# Antibody Fv variants against transcription termination factor NusB

Target, NusB from Mycoplasmatota: MKKQANQRSQYQIRYDRLTFIYQALLLDLNLDEIYQAISQLEDLKDQEFLTNWTGLINQVPTIVSTHLKESWSWNRLDYMIKALFNLVITEAKVLKTEKAILISQATKLIQEYGDLNSIKLVSAILNKVI

Starting Fv, with heavy (HC) and light (LC) chains each numbered sequentially: VH: QVQLQESGPGLVKPSETLSLTCTVSGFSVTILLWHWVRQAPGKGLEWLGVIFGLTKTNYNTPFTSRLTISVDTSKNQFSLKLSSVTAADTAVYYCARRTLPILDHWGQGTLVTVSS VL: EIVLTQSPDFQSVTPKEKVTITCRASQSVINVLHWYQQKPDQSPKLLIKHASTLESGIPSRFSGSGSGTDFTLTINSLEAEDAATYYCQQSYQLPLTFGQGTKLEIK

Co-folded model of the target and the binder:
Amino acid sequence: MKKQANQRSQYQIRYDRLTFIYQALLLDLNLDEIYQAISQLEDLKDQEFLTNWTGLINQVPTIVSTHLKESWSWNRLDYMIKALFNLVITEAKVLKTEKAILISQATKLIQEYGDLNSIKLVSAILNKVI
Amino acid sequence: QVQLQESGPGLVKPSETLSLTCTVSGFSVTILLWHWVRQAPGKGLEWLGVIFGLTKTNYNTPFTSRLTISVDTSKNQFSLKLSSVTAADTAVYYCARRTLPILDHWGQGTLVTVSS
Amino acid sequence: EIVLTQSPDFQSVTPKEKVTITCRASQSVINVLHWYQQKPDQSPKLLIKHASTLESGIPSRFSGSGSGTDFTLTINSLEAEDAATYYCQQSYQLPLTFGQGTKLEIK
Repeated sequence: MKKQANQRSQYQIRYDRLTFIYQALLLDLNLDEIYQAISQLEDLKDQEFLTNWTGLINQVPTIVSTHLKESWSWNRLDYMIKALFNLVITEAKVLKTEKAILISQATKLIQEYGDLNSIKLVSAILNKVI
Repeated sequence: QVQLQESGPGLVKPSETLSLTCTVSGFSVTILLWHWVRQAPGKGLEWLGVIFGLTKTNYNTPFTSRLTISVDTSKNQFSLKLSSVTAADTAVYYCARRTLPILDHWGQGTLVTVSS
Repeated sequence: EIVLTQSPDFQSVTPKEKVTITCRASQSVINVLHWYQQKPDQSPKLLIKHASTLESGIPSRFSGSGSGTDFTLTINSLEAEDAATYYCQQSYQLPLTFGQGTKLEIK
């Protein structure tokens, strides 16, 4: 079983939510499959956050796509980067977390787990949309 | 601490079904991605497939008709069944967990020999 | 599927020398490519993630570079313990694929 949620830092909470979203996108889960997977989570705040995210799944690609260069498309983005946009945009809309905090946390997640070359792109887009 | 351990018969007859189980400790099998990878003697690594949650799978194309990956939540295990095996299926079989883009925990591997 | 082709398949090397292993992808994986070390009778061990990020606990003599389709693993001063087989692996998309491996032996 997962470690107790109330011992997690805010960074670890964001990491755990990021990994959930990543897996759902990678496997192209439908909503029923996503809700089933959410129900398996121990932390009720995680369940609430990810349930809210399901209401934004179709909006996030549109929001991000209006700020991509023509040579880029949402479908070409790495799945970790797609998941990061989903996480951060959802947190901004649902929890109203401050833009500076979200951009800083997104940068840290990319530095540890992602494509370092994506930091400028992700930061620029997030600054415009959250 | 997360640990993965493969178990199952080391010898399987041709045309029968190869069946392996990966026991997961220190983490729930119902969360994250659980993979099977194999390595034929003297050969490279070959990805077989993945399961997420209880039922969502993705299988490597050559195995789609023969491979089943499933989860047993009561035992915190996930399993592999590969039907209609031949000598070409002789390999060390690894189970692994995936977080984000990396396979961060691997079992020790178990050799399965397909032989009459 | 994305085919990863490593070069060379095998290399016999002298300790302290620089070793370079290449991996070419059949289509761009951006930098979602990882390097693993595998010693006999052991499971693979992650060395480098996302083409160039050294995994915690891995000696600094290991480095990686590249993006798109062409990637390189470098061992700057080979140690005896580095005798192993090395694999590149992409996780840009499913199915996950590995290079065929590069076996390094010590002279």

All structures and binding effects described here, however plausible, were computed rather than measured.

## 1. HC F52H

HC F52H was predicted to weaken binding. The CDR-H2 phenylalanine had rested against target Q23, L27, L29 and A37. Histidine added a hydrogen bond to Q23 but lost L29 and A37, suggesting that nonpolar coverage mattered more. The starting Fv remained the working design.

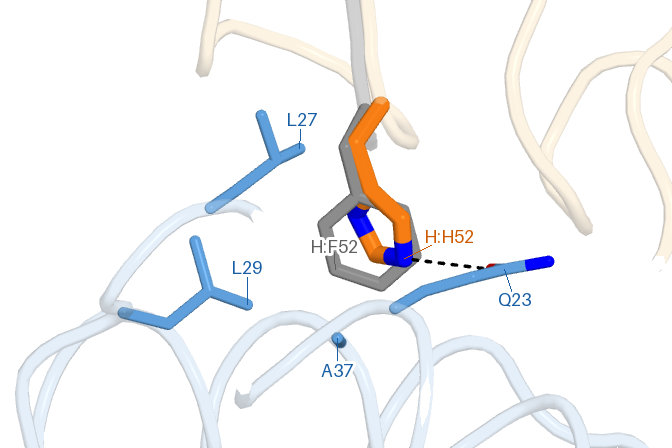
HC F52H, with the old side chain gray, the new one orange, and target Q23, L27, L29 and A37 blue. In every panel, a dashed line is a polar contact in that particular model; the text follows the consensus of the predictions, so the two can differ.

## 2. LC I30W/V32I

Computed binding went down sharply with LC I30W/V32I. In CDR-L1, tryptophan leaned on target D115, while the new isoleucine only grazed D78, where valine had packed. HC L100 also lost target Y113. The added bulk may have displaced the interface, but neither substitution was tested alone.

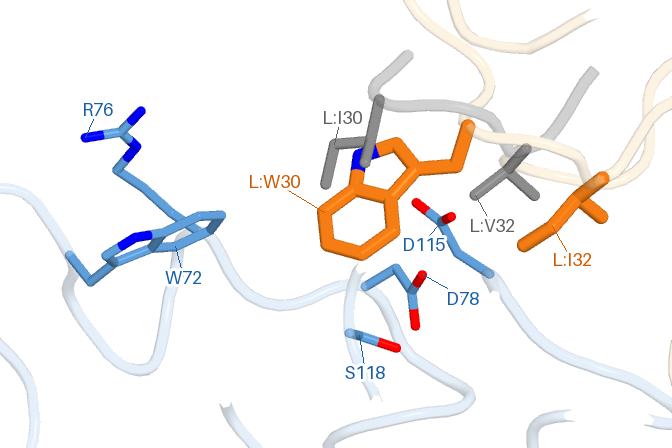
LC I30W/V32I beside target W72, R76, D78 and D115.

## 3. LC K49H/H50Q

LC K49H/H50Q left predicted binding essentially unchanged and was not retained. Framework position 49 and CDR-L2 position 50 kept their hydrogen bonds to the backbones of target E112 and Y113, respectively, although glutamine lost packing on G114. These backbone groups apparently accepted different polar partners.

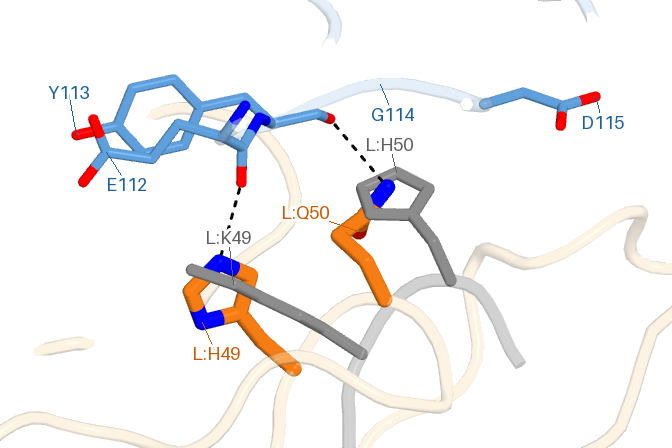
LC K49H/H50Q with target E112, Y113, G114 and D115.

## 4. LC Y92W

LC Y92W was expected to hurt binding. The CDR-L3 tyrosine had hydrogen-bonded to the backbone of target R76, whereas tryptophan lay against L77 and D78. The larger ring probably did not compensate for the missing bond.

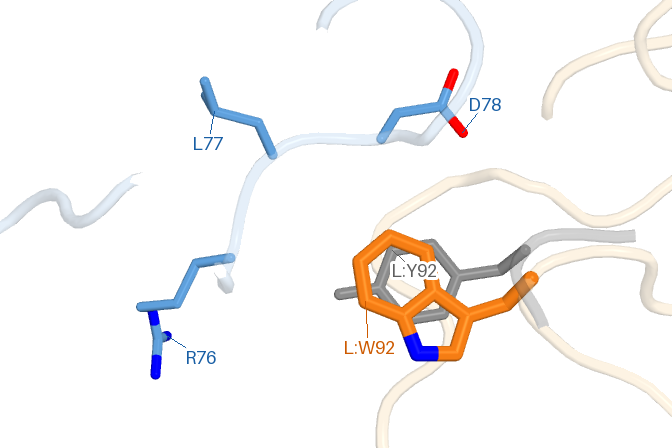
LC Y92W near target R76, L77 and D78.

## 5. HC F27W/S28F

HC F27W/S28F was inferior by the score. In CDR-H1, position 27 lost a marginal contact with target M1, and the new phenylalanine met E42. An aromatic ring may have been a poor neighbor for that carboxylate, though the two substitutions were not separated.

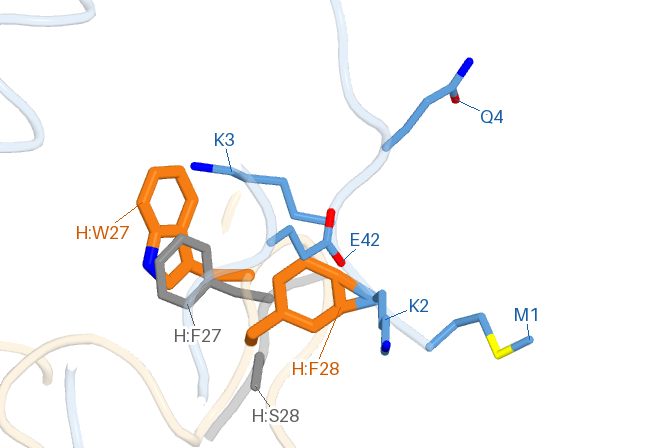
HC F27W/S28F with target M1, K2, K3, Q4 and E42.

## 6. LC L94Y

LC L94Y was predicted to destabilize the complex severely. The CDR-L3 leucine had sat against target L26, but the variant could not be placed reliably. Tyrosine was possibly too large or polar for this hydrophobic contact.

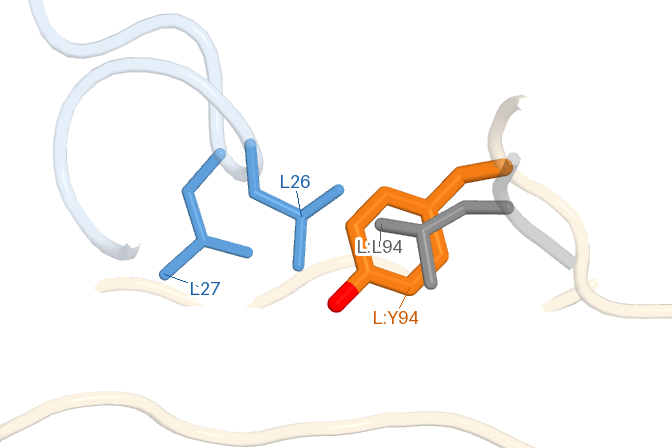
LC L94Y beside target L26 and L27.

## 7. LC T53F

Computed binding held steady with LC T53F, which was set aside. Phenylalanine turned a glancing CDR-L2 contact with target L116 into packing, while HC T30 lost target Q40. Extra hydrophobic surface here seemed to offer little.

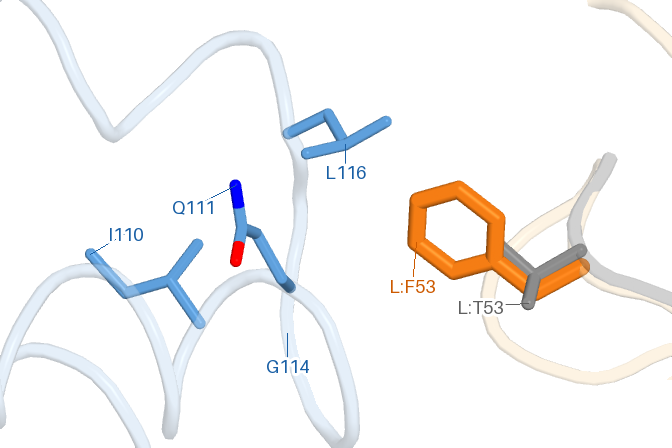
LC T53F near target I110, Q111, G114 and L116.

## 8. HC L100V/LC S91E

HC L100V/LC S91E was far inferior by the score. HC L100 in CDR-H3 had nestled among target Y15, L18, T19, Y22 and Y113, while LC S91 in CDR-L3 had only brushed Y22. No dependable binding geometry emerged, and this pair alone could not show which substitution was responsible.

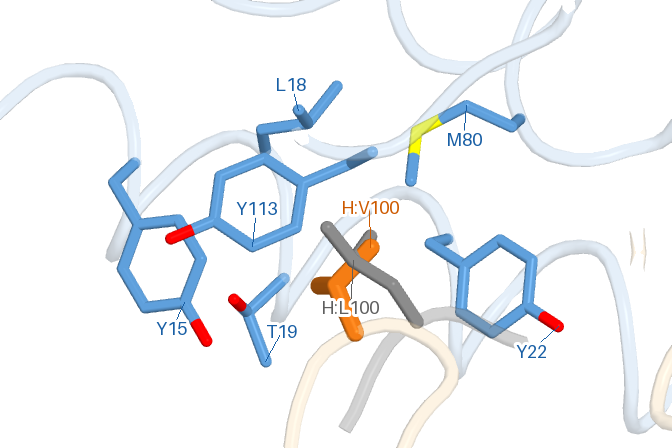
HC L100V among target Y15, L18, T19, Y22, M80 and Y113.

## 9. HC L100V

HC L100V alone was predicted to weaken binding greatly, again leaving the complex poorly defined. It was therefore sufficient for a large loss without LC S91E. Valine, shorter and branched nearer the backbone, probably could not fill the largely hydrophobic pocket that leucine occupied.

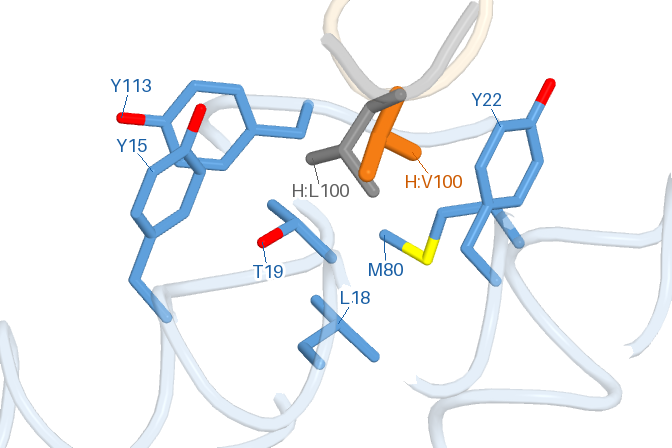
HC L100V with target Y15, L18, T19, Y22, M80 and Y113.

## 10. LC N31K

LC N31K was about equal by the score and was not kept. At this CDR-L1 position, lysine preserved packing on target D115 but lost asparagine's hydrogen bond and formed no salt bridge. New contacts from LC H50 to target G114 and D115 may have offset the loss.

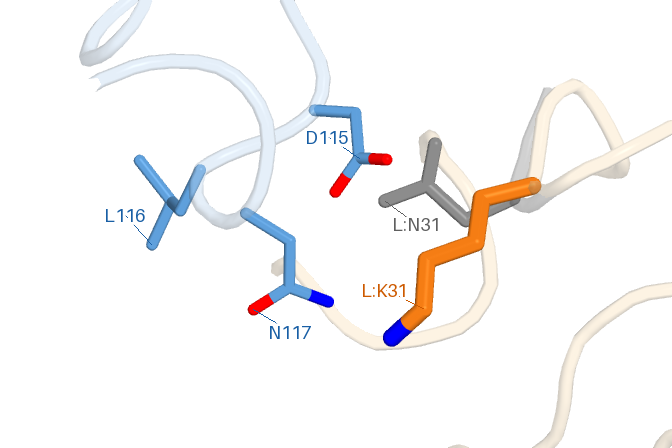
LC N31K beside target D115, L116 and N117.

## 11. LC I30N

LC I30N was predicted to strengthen binding and entered the working design. Isoleucine in CDR-L1 had only skimmed target R76, D78 and D115, whereas asparagine hydrogen-bonded to the R76 backbone. HC P101 also gained packing on target Y22. A small amide plausibly suited these polar surroundings better than a hydrocarbon.

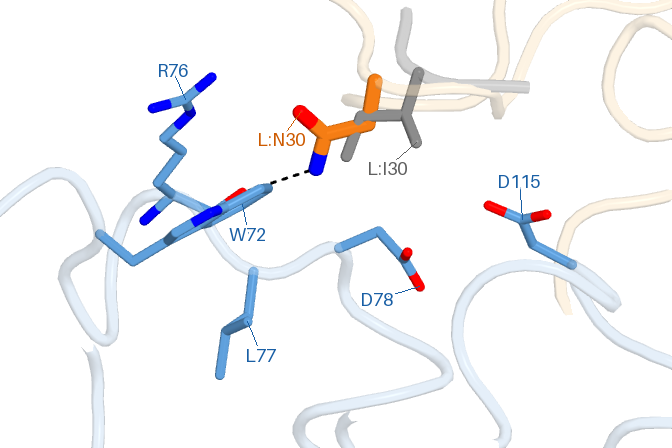
LC I30N near target W72, R76, D78 and D115.

## 12. HC P101A

Computed binding went up markedly with HC P101A, which was carried forward. The CDR-H3 proline had pressed against target Y22 and M80, while alanine hydrogen-bonded to Y22 through its own backbone. Proline lacks an amide hydrogen and constrains the chain, so replacing it likely supplied a donor or let the loop settle.

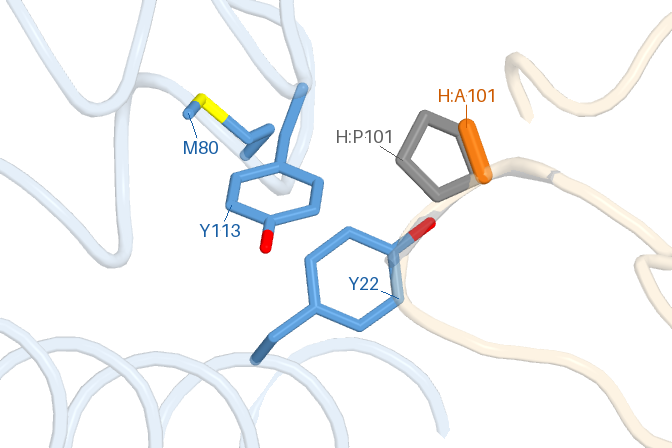
HC P101A with target Y22, M80 and Y113.

## 13. HC L32H/LC L94M

HC L32H/LC L94M was predicted to destabilize the complex relative to the working design. Histidine in CDR-H1 gave up leucine's contact with target T19, while methionine in CDR-L3 reached L27 as well as L26. Despite added CDR-H1 packing elsewhere, LC N30 lost target W72 and R76, and LC V32 lost target D78. This loosening of CDR-L1 may explain the decline, which could not be assigned to either substitution.

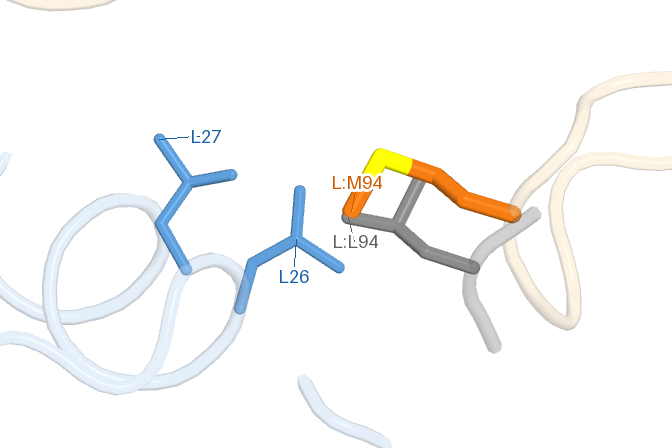
LC L94M beside target L26 and L27.

## 14. HC L100E

HC L100E was expected to hurt binding badly. Leucine had contacted target L18, T19, Y22 and Y113, and the glutamate variant had no trustworthy bound arrangement. Burying a charge in this pocket was probably costly, consistent with a need for both length and nonpolar character.

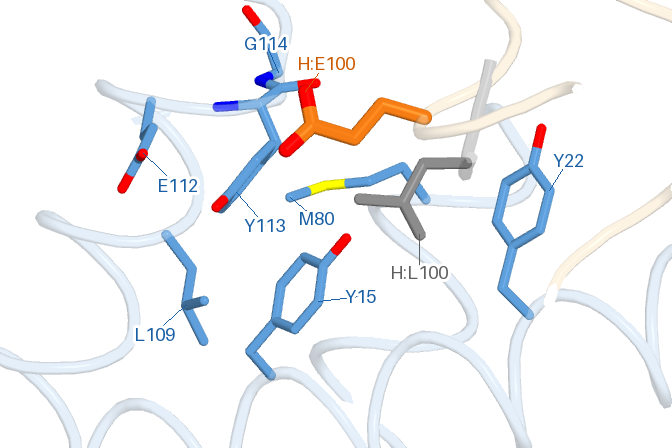
HC L100E, superimposed on the earlier design's pose, with target Y15, Y22, M80, E112 and Y113.

## 15. HC R98E/LC N31R

HC R98E/LC N31R was predicted to stabilize the complex, and both substitutions joined the working design. Glutamate in CDR-H3 kept a hydrogen bond to target Y22 and added packing against it. Arginine in CDR-L1 replaced the hydrogen bond to target D115 with a salt bridge and reached N117. LC N30 also gained a hydrogen bond to target D78, while HC L100 lost its backbone bond to target Y22. Either substitution, or both, could have produced the gain.

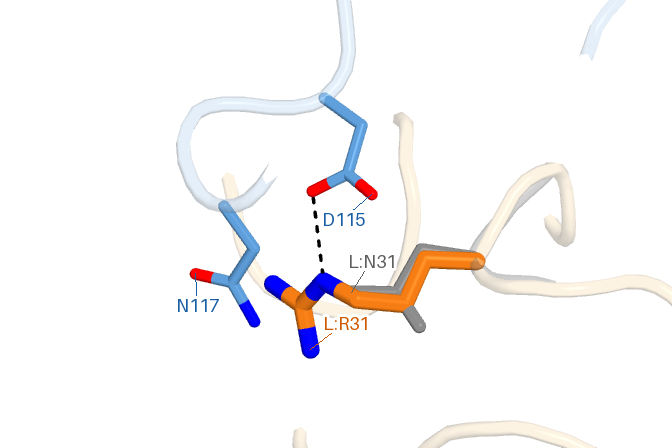
LC N31R with target D115 and N117.

## 16. LC R31V

With LC R31V, computed binding went down. Valine still touched target D115 but lost the salt bridge and the N117 contact. A nonpolar side chain probably left the carboxylate without a suitable partner.

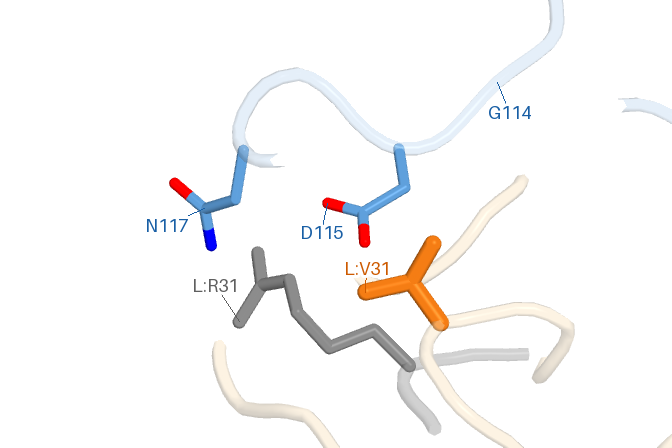
LC R31V near target G114, D115 and N117.

## 17. HC L32G/LC R31S

HC L32G/LC R31S made no appreciable difference to predicted binding and was not adopted. Glycine lost the packing on target T19, but the neighboring HC I31 backbone bonded to target Q23. Serine exchanged the salt bridge for hydrogen bonds to target D115 and N117. Polarity may thus have sufficed at LC position 31, unless the two substitutions had opposing effects.

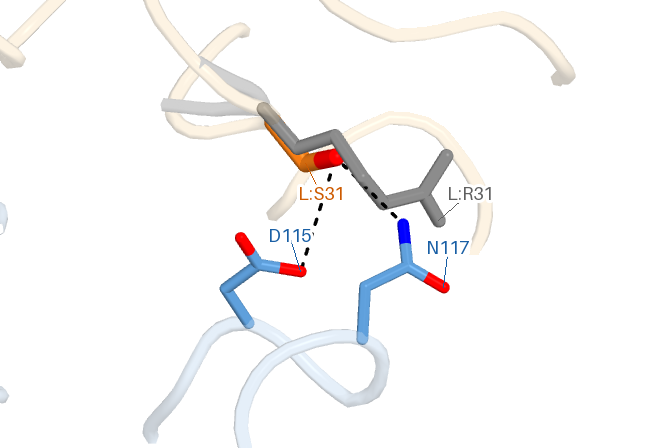
LC R31S beside target D115 and N117.

## Final design and interface preferences

The best design was variant 15, carrying HC R98E/P101A and LC I30N/N31R. It was far superior to the start by the score, and its interface was modelled with confidence.

Final sequences: VH: QVQLQESGPGLVKPSETLSLTCTVSGFSVTILLWHWVRQAPGKGLEWLGVIFGLTKTNYNTPFTSRLTISVDTSKNQFSLKLSSVTAADTAVYYCARETLAILDHWGQGTLVTVSS VL: EIVLTQSPDFQSVTPKEKVTITCRASQSVNRVLHWYQQKPDQSPKLLIKHASTLESGIPSRFSGSGSGTDFTLTINSLEAEDAATYYCQQSYQLPLTFGQGTKLEIK

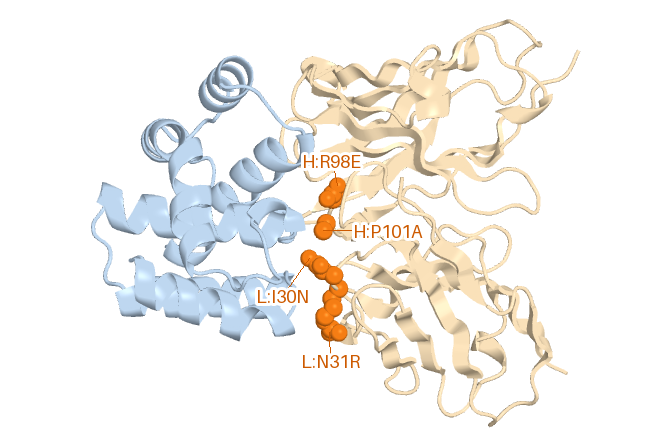
The final complex, with NusB pale blue, the Fv pale orange, and side chains differing from the start as orange spheres.

The predictions favored a hydrophobic core, with HC L100 in the pocket lined by target Y15, L18, T19, Y22, M80 and Y113, HC F52 over target L27, L29 and A37, and LC L94 against target L26. Alanine was preferred to proline at HC position 101, apparently because its backbone could bond to target Y22, which HC E98 also engaged.

Around this core they favored polar partners: LC N30 and LC Y92 for the target R76 backbone, and a salt-bridging or hydrogen-bonding residue at LC position 31 for target D115. HC K56 paired with target E33 but was never varied.

They disfavored a shorter or charged residue at HC position 100, histidine at HC 52, valine at LC 31, tryptophan at LC 92 and tyrosine at LC 94. Added aromatic bulk at positions with little initial contact brought no predicted benefit.